# Design review: an antibody Fv against Q9YH85

Target, from UniProt entry Q9YH85: ASCIVSGYGHYLTFDGFSFDFQSSCALVLCTTIHGACERSDTFPTFTVTVTAKNEDRDTSLACVVKQVEVEVFNYYIVIHRAYKYTVMINNERLYLPLKLGQGKVNIFAFGFHIVVETDFGLKVVYDWKTFLSVTIPRSFQNLTYGLCGRYNGNPDDDLVAAGGTPRFGVTDFVQSWAKRDTFCR

Starting Fv, numbered sequentially along each chain: VH: QVQLVQSGAEVKKPGSSVKVSCKASGGTFSSYFMSWVRQAPGQGLEWIGGIYPSFGYANYNAKFQGRVTITVDKSTTTAYMELSSLRSEDTAVYFCARESGKSYSYGMDVWGQGTTVTVSS VL: DIQMTQSPSSLSASVGDRVTITCKASQSIDSYVAWYQQKPGKAPKFLIYAASSLQSGVPDRFSGSGSGTDFTLTISSLQPEDFATYFCQQSYDSPYTFGQGTKLEIK

All structures and outcomes here come from computation, not from an assay.

## Variant 1

Mutating VH glycine 101 to leucine, VH tyrosine 104 to tryptophan and VL serine 91 to methionine probably lowers predicted affinity relative to the start. Originally, VH Gly101 grazes target Phe108 and Phe110, and VH Tyr104 rests on target Pro97. Three larger side chains may crowd the interface, but the new pose is uncertain.

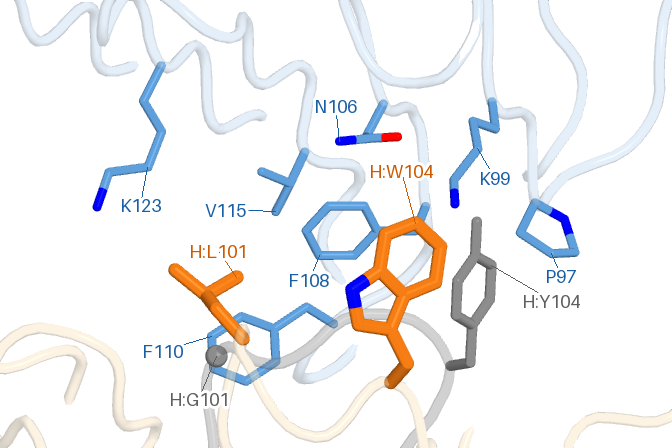
VH glycine 101 to leucine and tyrosine 104 to tryptophan (old gray, new orange), with target Pro97, Phe108 and Phe110 (blue). Here and below, any dashes link polar atoms that lie close in one sampled model; a bond that most other predictions lack is treated as absent in the text.

## Variant 2

VH glutamate 99 to isoleucine, VH tyrosine 104 to serine and VL aspartate 93 to valine are predicted to diminish binding. No reliable pose emerges. Plausible costs are VH Glu99's hydrogen bond to the target Gly111 backbone and VL Asp93's salt bridges with target Lys84 and Lys129.

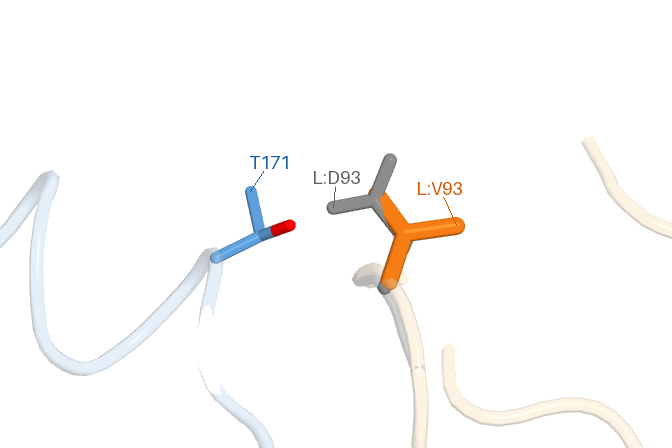
VL aspartate 93 to valine near target Thr171, with the old binder overlaid on the new pose.

## Variant 3

With VH tyrosine 52 to isoleucine, lysine 102 to arginine and tyrosine 106 to tryptophan, predicted affinity increases, giving a new running best.

Where lysine had no steady contact, VH Arg102 lies against target Phe108 and forms a salt bridge with Glu117; its flat, charged end suits both partners. VH Ile52 loses tyrosine's hydrogen bonds but still contacts target Phe110 and His113. The pose shifts, and target Ala109 trades contact with VH residue 106 for a backbone hydrogen bond with VH Ser103. No mutation's contribution is isolated.

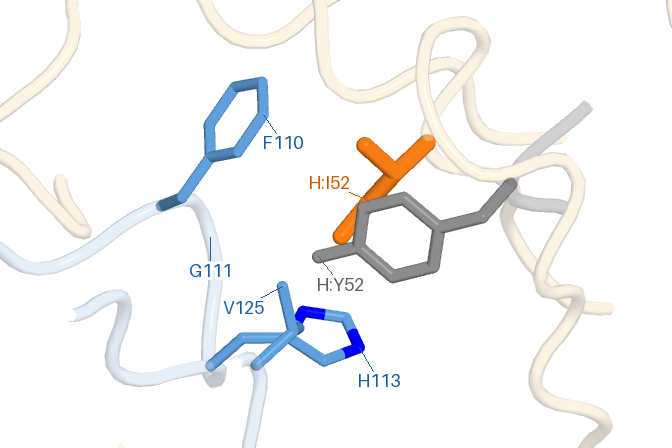
VH tyrosine 52 to isoleucine beside target Phe110 and His113.

## Variant 4

VH serine 35 to asparagine and asparagine 59 to arginine leave predicted affinity about level. VH Arg59 gains a salt bridge with target Asp127, while VH Asn35 makes no steady contact. Losses elsewhere, including VH Arg102 against target Phe108, may cancel the gain.

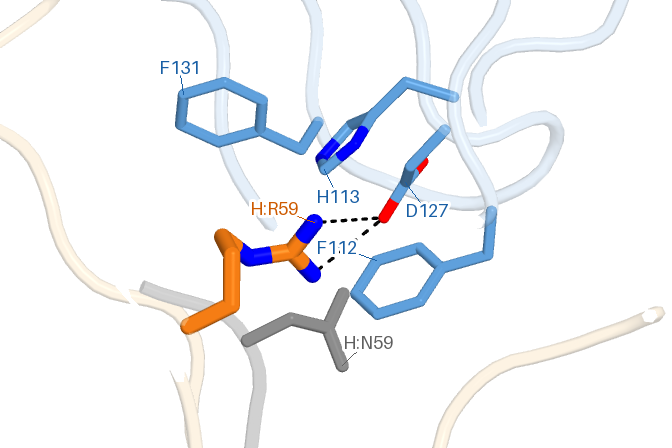
VH asparagine 59 to arginine among target Phe112, His113, Asp127 and Phe131.

## Variant 5

Predicted affinity is essentially unchanged by VH serine 54 to glutamate, VH tryptophan 106 to tyrosine and VL serine 91 to threonine. VH Glu54 pairs with target Lys123, and the other two engage target Tyr85. Repulsion from target Glu117 and the lost backbone bond to Ala109 may offset this.

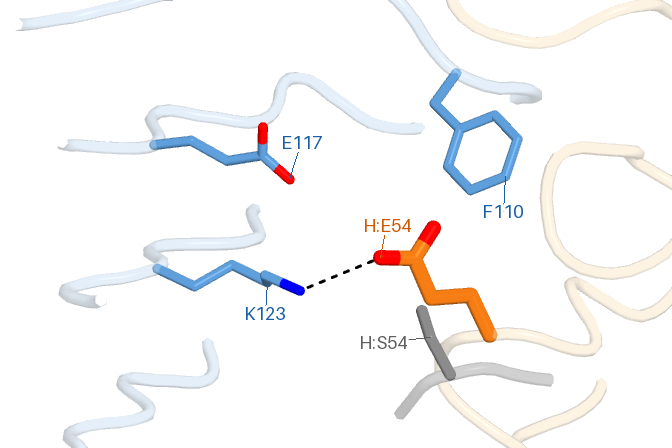
VH serine 54 to glutamate near target Glu117 and Lys123.

## Variant 6

VH phenylalanine 55 to tryptophan probably underperforms in silico. The larger ring retains target Lys123 and Val125 and reaches Ser133 and Thr135, but VH Phe33 loses target Phe110. Extra reach may come at the expense of central packing.

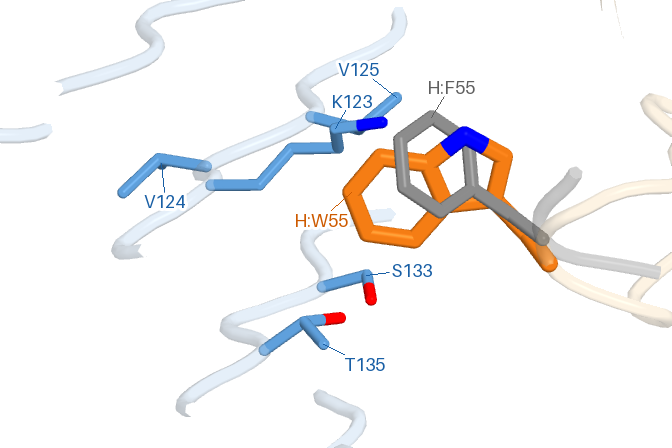
VH phenylalanine 55 to tryptophan with target Lys123, Val125, Ser133 and Thr135.

## Variant 7

After VH glycine 27 to tyrosine, glycine 50 to alanine and serine 54 to glutamate, predicted affinity is far lower. None of the replaced residues steadily touches the target and the new pose is unreliable, so contacts offer no explanation.

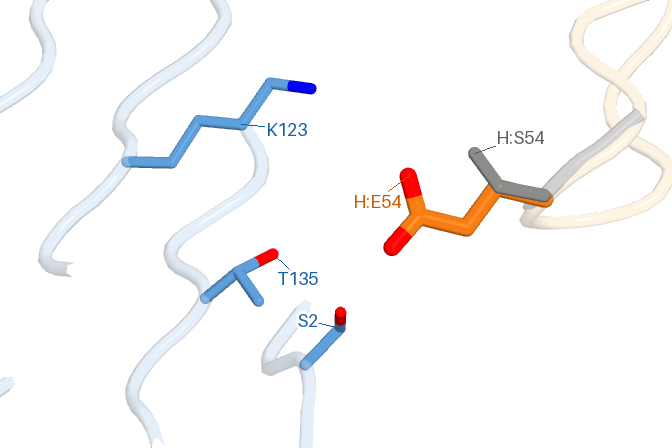
VH serine 54 to glutamate near target Ser2, Lys123 and Thr135, with the old binder overlaid on the new pose.

## Variant 8

VH glycine 27 to tyrosine, serine 54 to glutamate and tryptophan 106 to tyrosine are predicted to boost binding slightly and are carried forward. Only Glu54 engages the target, bridging to its Lys123 despite nearby Glu117. Comparison with variant 7 casts suspicion on VH Ala50, where even a methyl group may not fit.

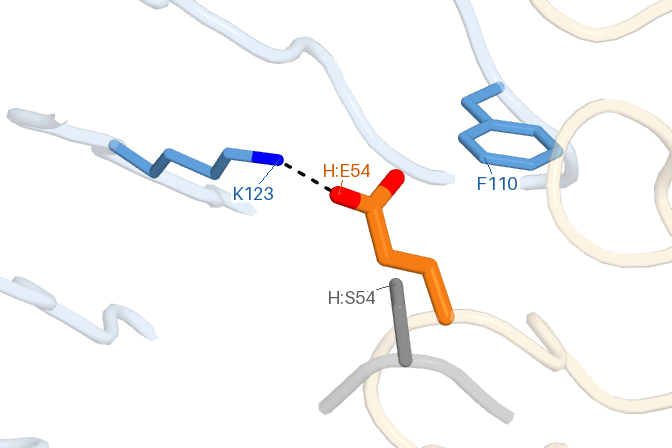
VH serine 54 to glutamate with target Phe110 and Lys123.

## Variant 9

VH tyrosine 57 to glutamate with VL tyrosine 96 to leucine sharply decreases predicted affinity. In the running best, VH Tyr57 covers target Val125 and Phe131 and hydrogen-bonds to Ser133, while VL Tyr96 meets target Phe112. Removing both rings plausibly uncovers these hydrophobic patches, though no dependable pose confirms it.

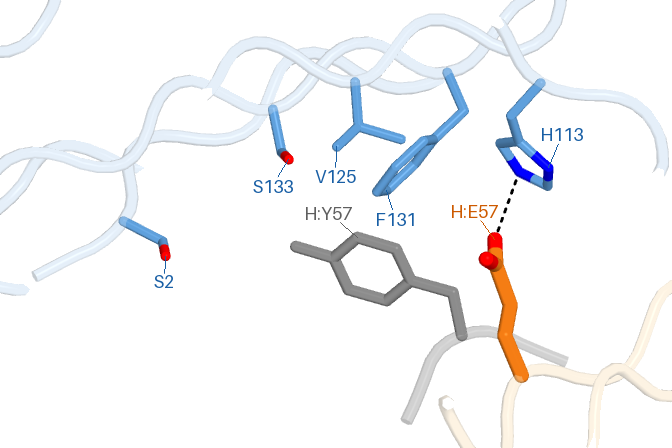
VH tyrosine 57 to glutamate with target Val125, Phe131 and Ser133.

## Variant 10

Combining VH serine 30 to methionine, VH isoleucine 52 to histidine and VL serine 91 to isoleucine is predicted to diminish binding greatly. Polar histidine may suit target Phe110 less than isoleucine or tyrosine does. With the pose unresolved, either accompanying mutation could also be responsible.

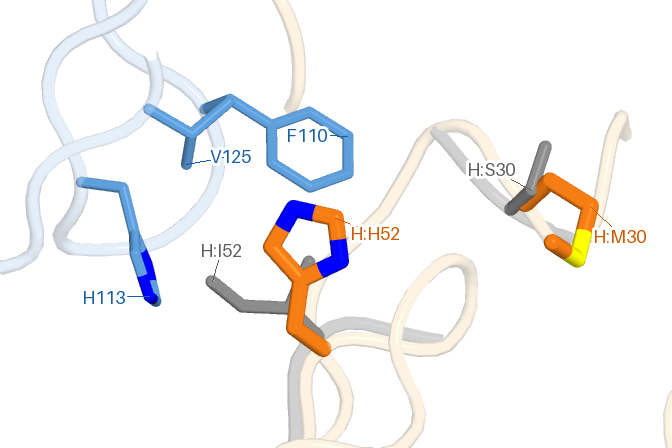
VH isoleucine 52 to histidine and serine 30 to methionine near target Phe110 and His113, with the old binder overlaid on the new pose.

## Variant 11

The variant carrying VH tyrosine 106 to tryptophan, VL valine 33 to leucine and VL alanine 50 to tyrosine underperforms in silico. None of these positions steadily contacts the target before or after, and VH Ser103 and Ser105 actually gain packing, leaving the decline unexplained.

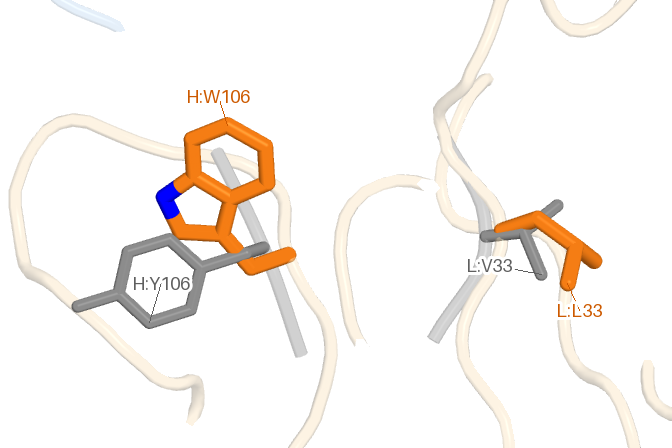
VH tyrosine 106 to tryptophan and VL valine 33 to leucine, with no target residue nearby.

## Variant 12

VH serine 105 to proline, VH tyrosine 106 to alanine and VL serine 94 to asparagine increase predicted affinity and join the running best.

VH Pro105 newly contacts target Tyr85, which loses its hydrogen bond with VL Ser91. VL Asn94 stays against target Phe112. VH Arg102 and Ser103 both gain backbone hydrogen bonds with target Ala109, suggesting that proline and its smaller neighbour help CDR-H3 align with that strand.

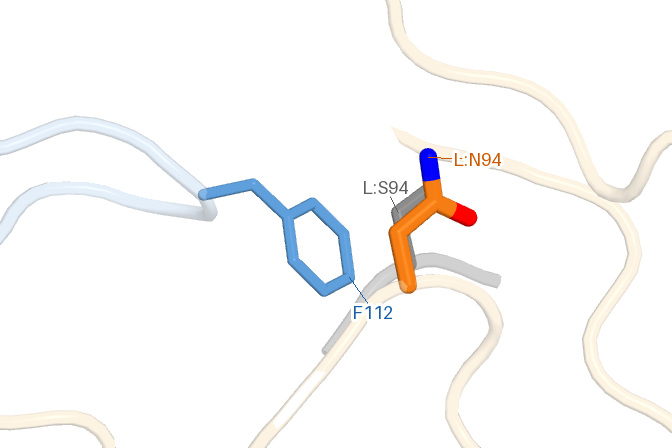
VL serine 94 to asparagine beside target Phe112.

## Variant 13

With VH asparagine 59 to isoleucine, VH arginine 102 to isoleucine, VL aspartate 30 to tryptophan and VL tyrosine 32 to phenylalanine, predicted affinity decreases steeply. The Fv cannot be placed reliably. Isoleucine cannot reproduce VH Arg102's salt bridge with target Glu117, and packing by VH Asn59 and VL Tyr32 on target Phe112 and Tyr85 may also suffer.

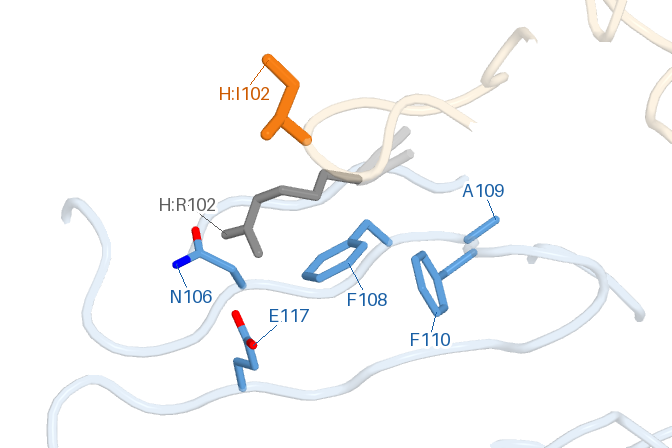
VH arginine 102 to isoleucine with target Phe108, Ala109, Phe110 and Glu117.

## Variant 14

VH serine 31 to aspartate, alanine 58 to threonine, serine 100 to proline and alanine 106 to leucine, plus VL serine 91 to leucine, slightly outperform the running best in silico and are kept. None does more than brush the target, so the benefit may be indirect. VH Asn59 gains hydrogen bonds to target His113 and the Phe112 backbone, although some other contacts lapse.

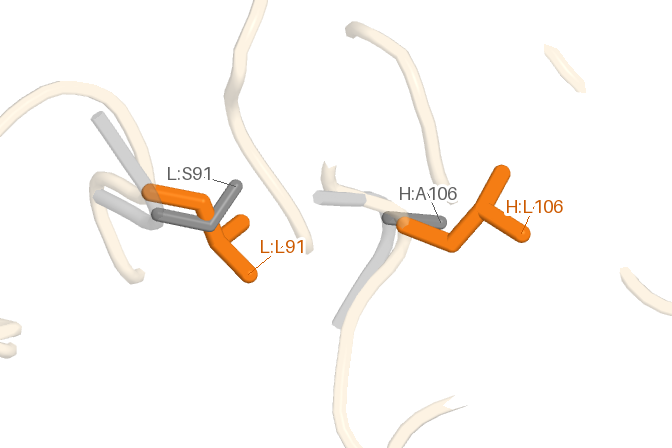
VL serine 91 to leucine and VH alanine 106 to leucine, with no target residue close enough to draw.

## Variant 15

For VH tyrosine 104 to tryptophan with VL tyrosine 96 to phenylalanine, predicted affinity is lower. VH Trp104 sits more fully on target Leu96 and Pro97, and VL Phe96 retains target Phe112. Losing VH Glu54's salt bridge and VH Asn59's bond to the target backbone may outweigh that packing.

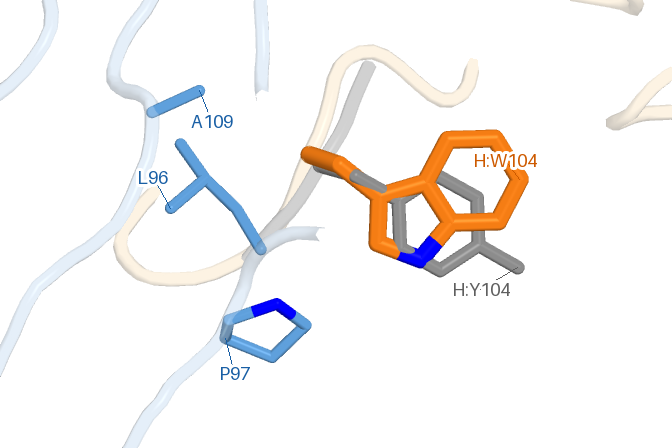
VH tyrosine 104 to tryptophan near target Leu96, Pro97 and Ala109.

## What the target wants

The overall best is variant 14, which accumulates the changes from variants 3, 8, 12 and 14 and has far higher predicted affinity than the start: VH: QVQLVQSGAEVKKPGSSVKVSCKASGYTFSDYFMSWVRQAPGQGLEWIGGIIPEFGYTNYNAKFQGRVTITVDKSTTTAYMELSSLRSEDTAVYFCAREPGRSYPLGMDVWGQGTTVTVSS VL: DIQMTQSPSSLSASVGDRVTITCKASQSIDSYVAWYQQKPGKAPKFLIYAASSLQSGVPDRFSGSGSGTDFTLTISSLQPEDFATYFCQQLYDNPYTFGQGTKLEIK

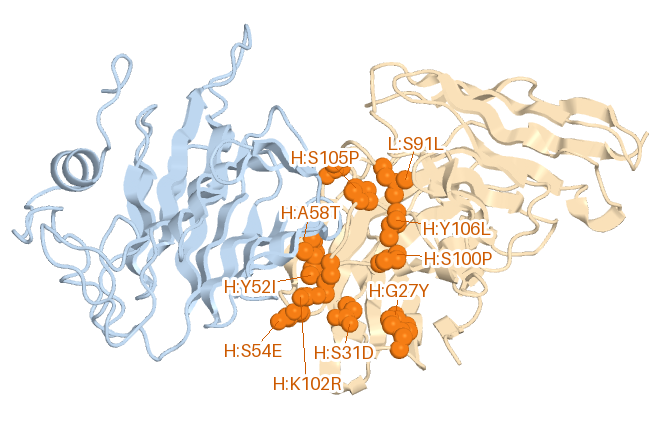
The final complex, with the target pale blue, the Fv pale orange and mutated side chains as orange spheres.

The predictions favor aromatic or aliphatic cover for the target's exposed hydrophobic residues. VH Phe33 and Ile52 meet target Phe110, VH Trp47 and VL Tyr96 meet target Phe112, and VH Phe55 and Tyr57 span target Val125 and Phe131. VH Pro105, VL Tyr32 and VL Tyr92 surround target Tyr85.

Around this core they favor complementary charges: VH Arg102 for target Glu117, VH Glu54 for target Lys123 and VL Asp93 for target Lys84. They also favor a polar VH residue 59 and a CDR-H3 backbone paired with target Ala109.

They disfavor exchanging VH Glu99, VH Arg102 or VL Asp93 for hydrophobic residues, removing the rings at VH 57 and VL 96, and enlarging VH Gly50. Tryptophan at VH 55 or 104 is probably best avoided too. Most of these preferences are inferred from grouped mutations and remain tentative for any single position.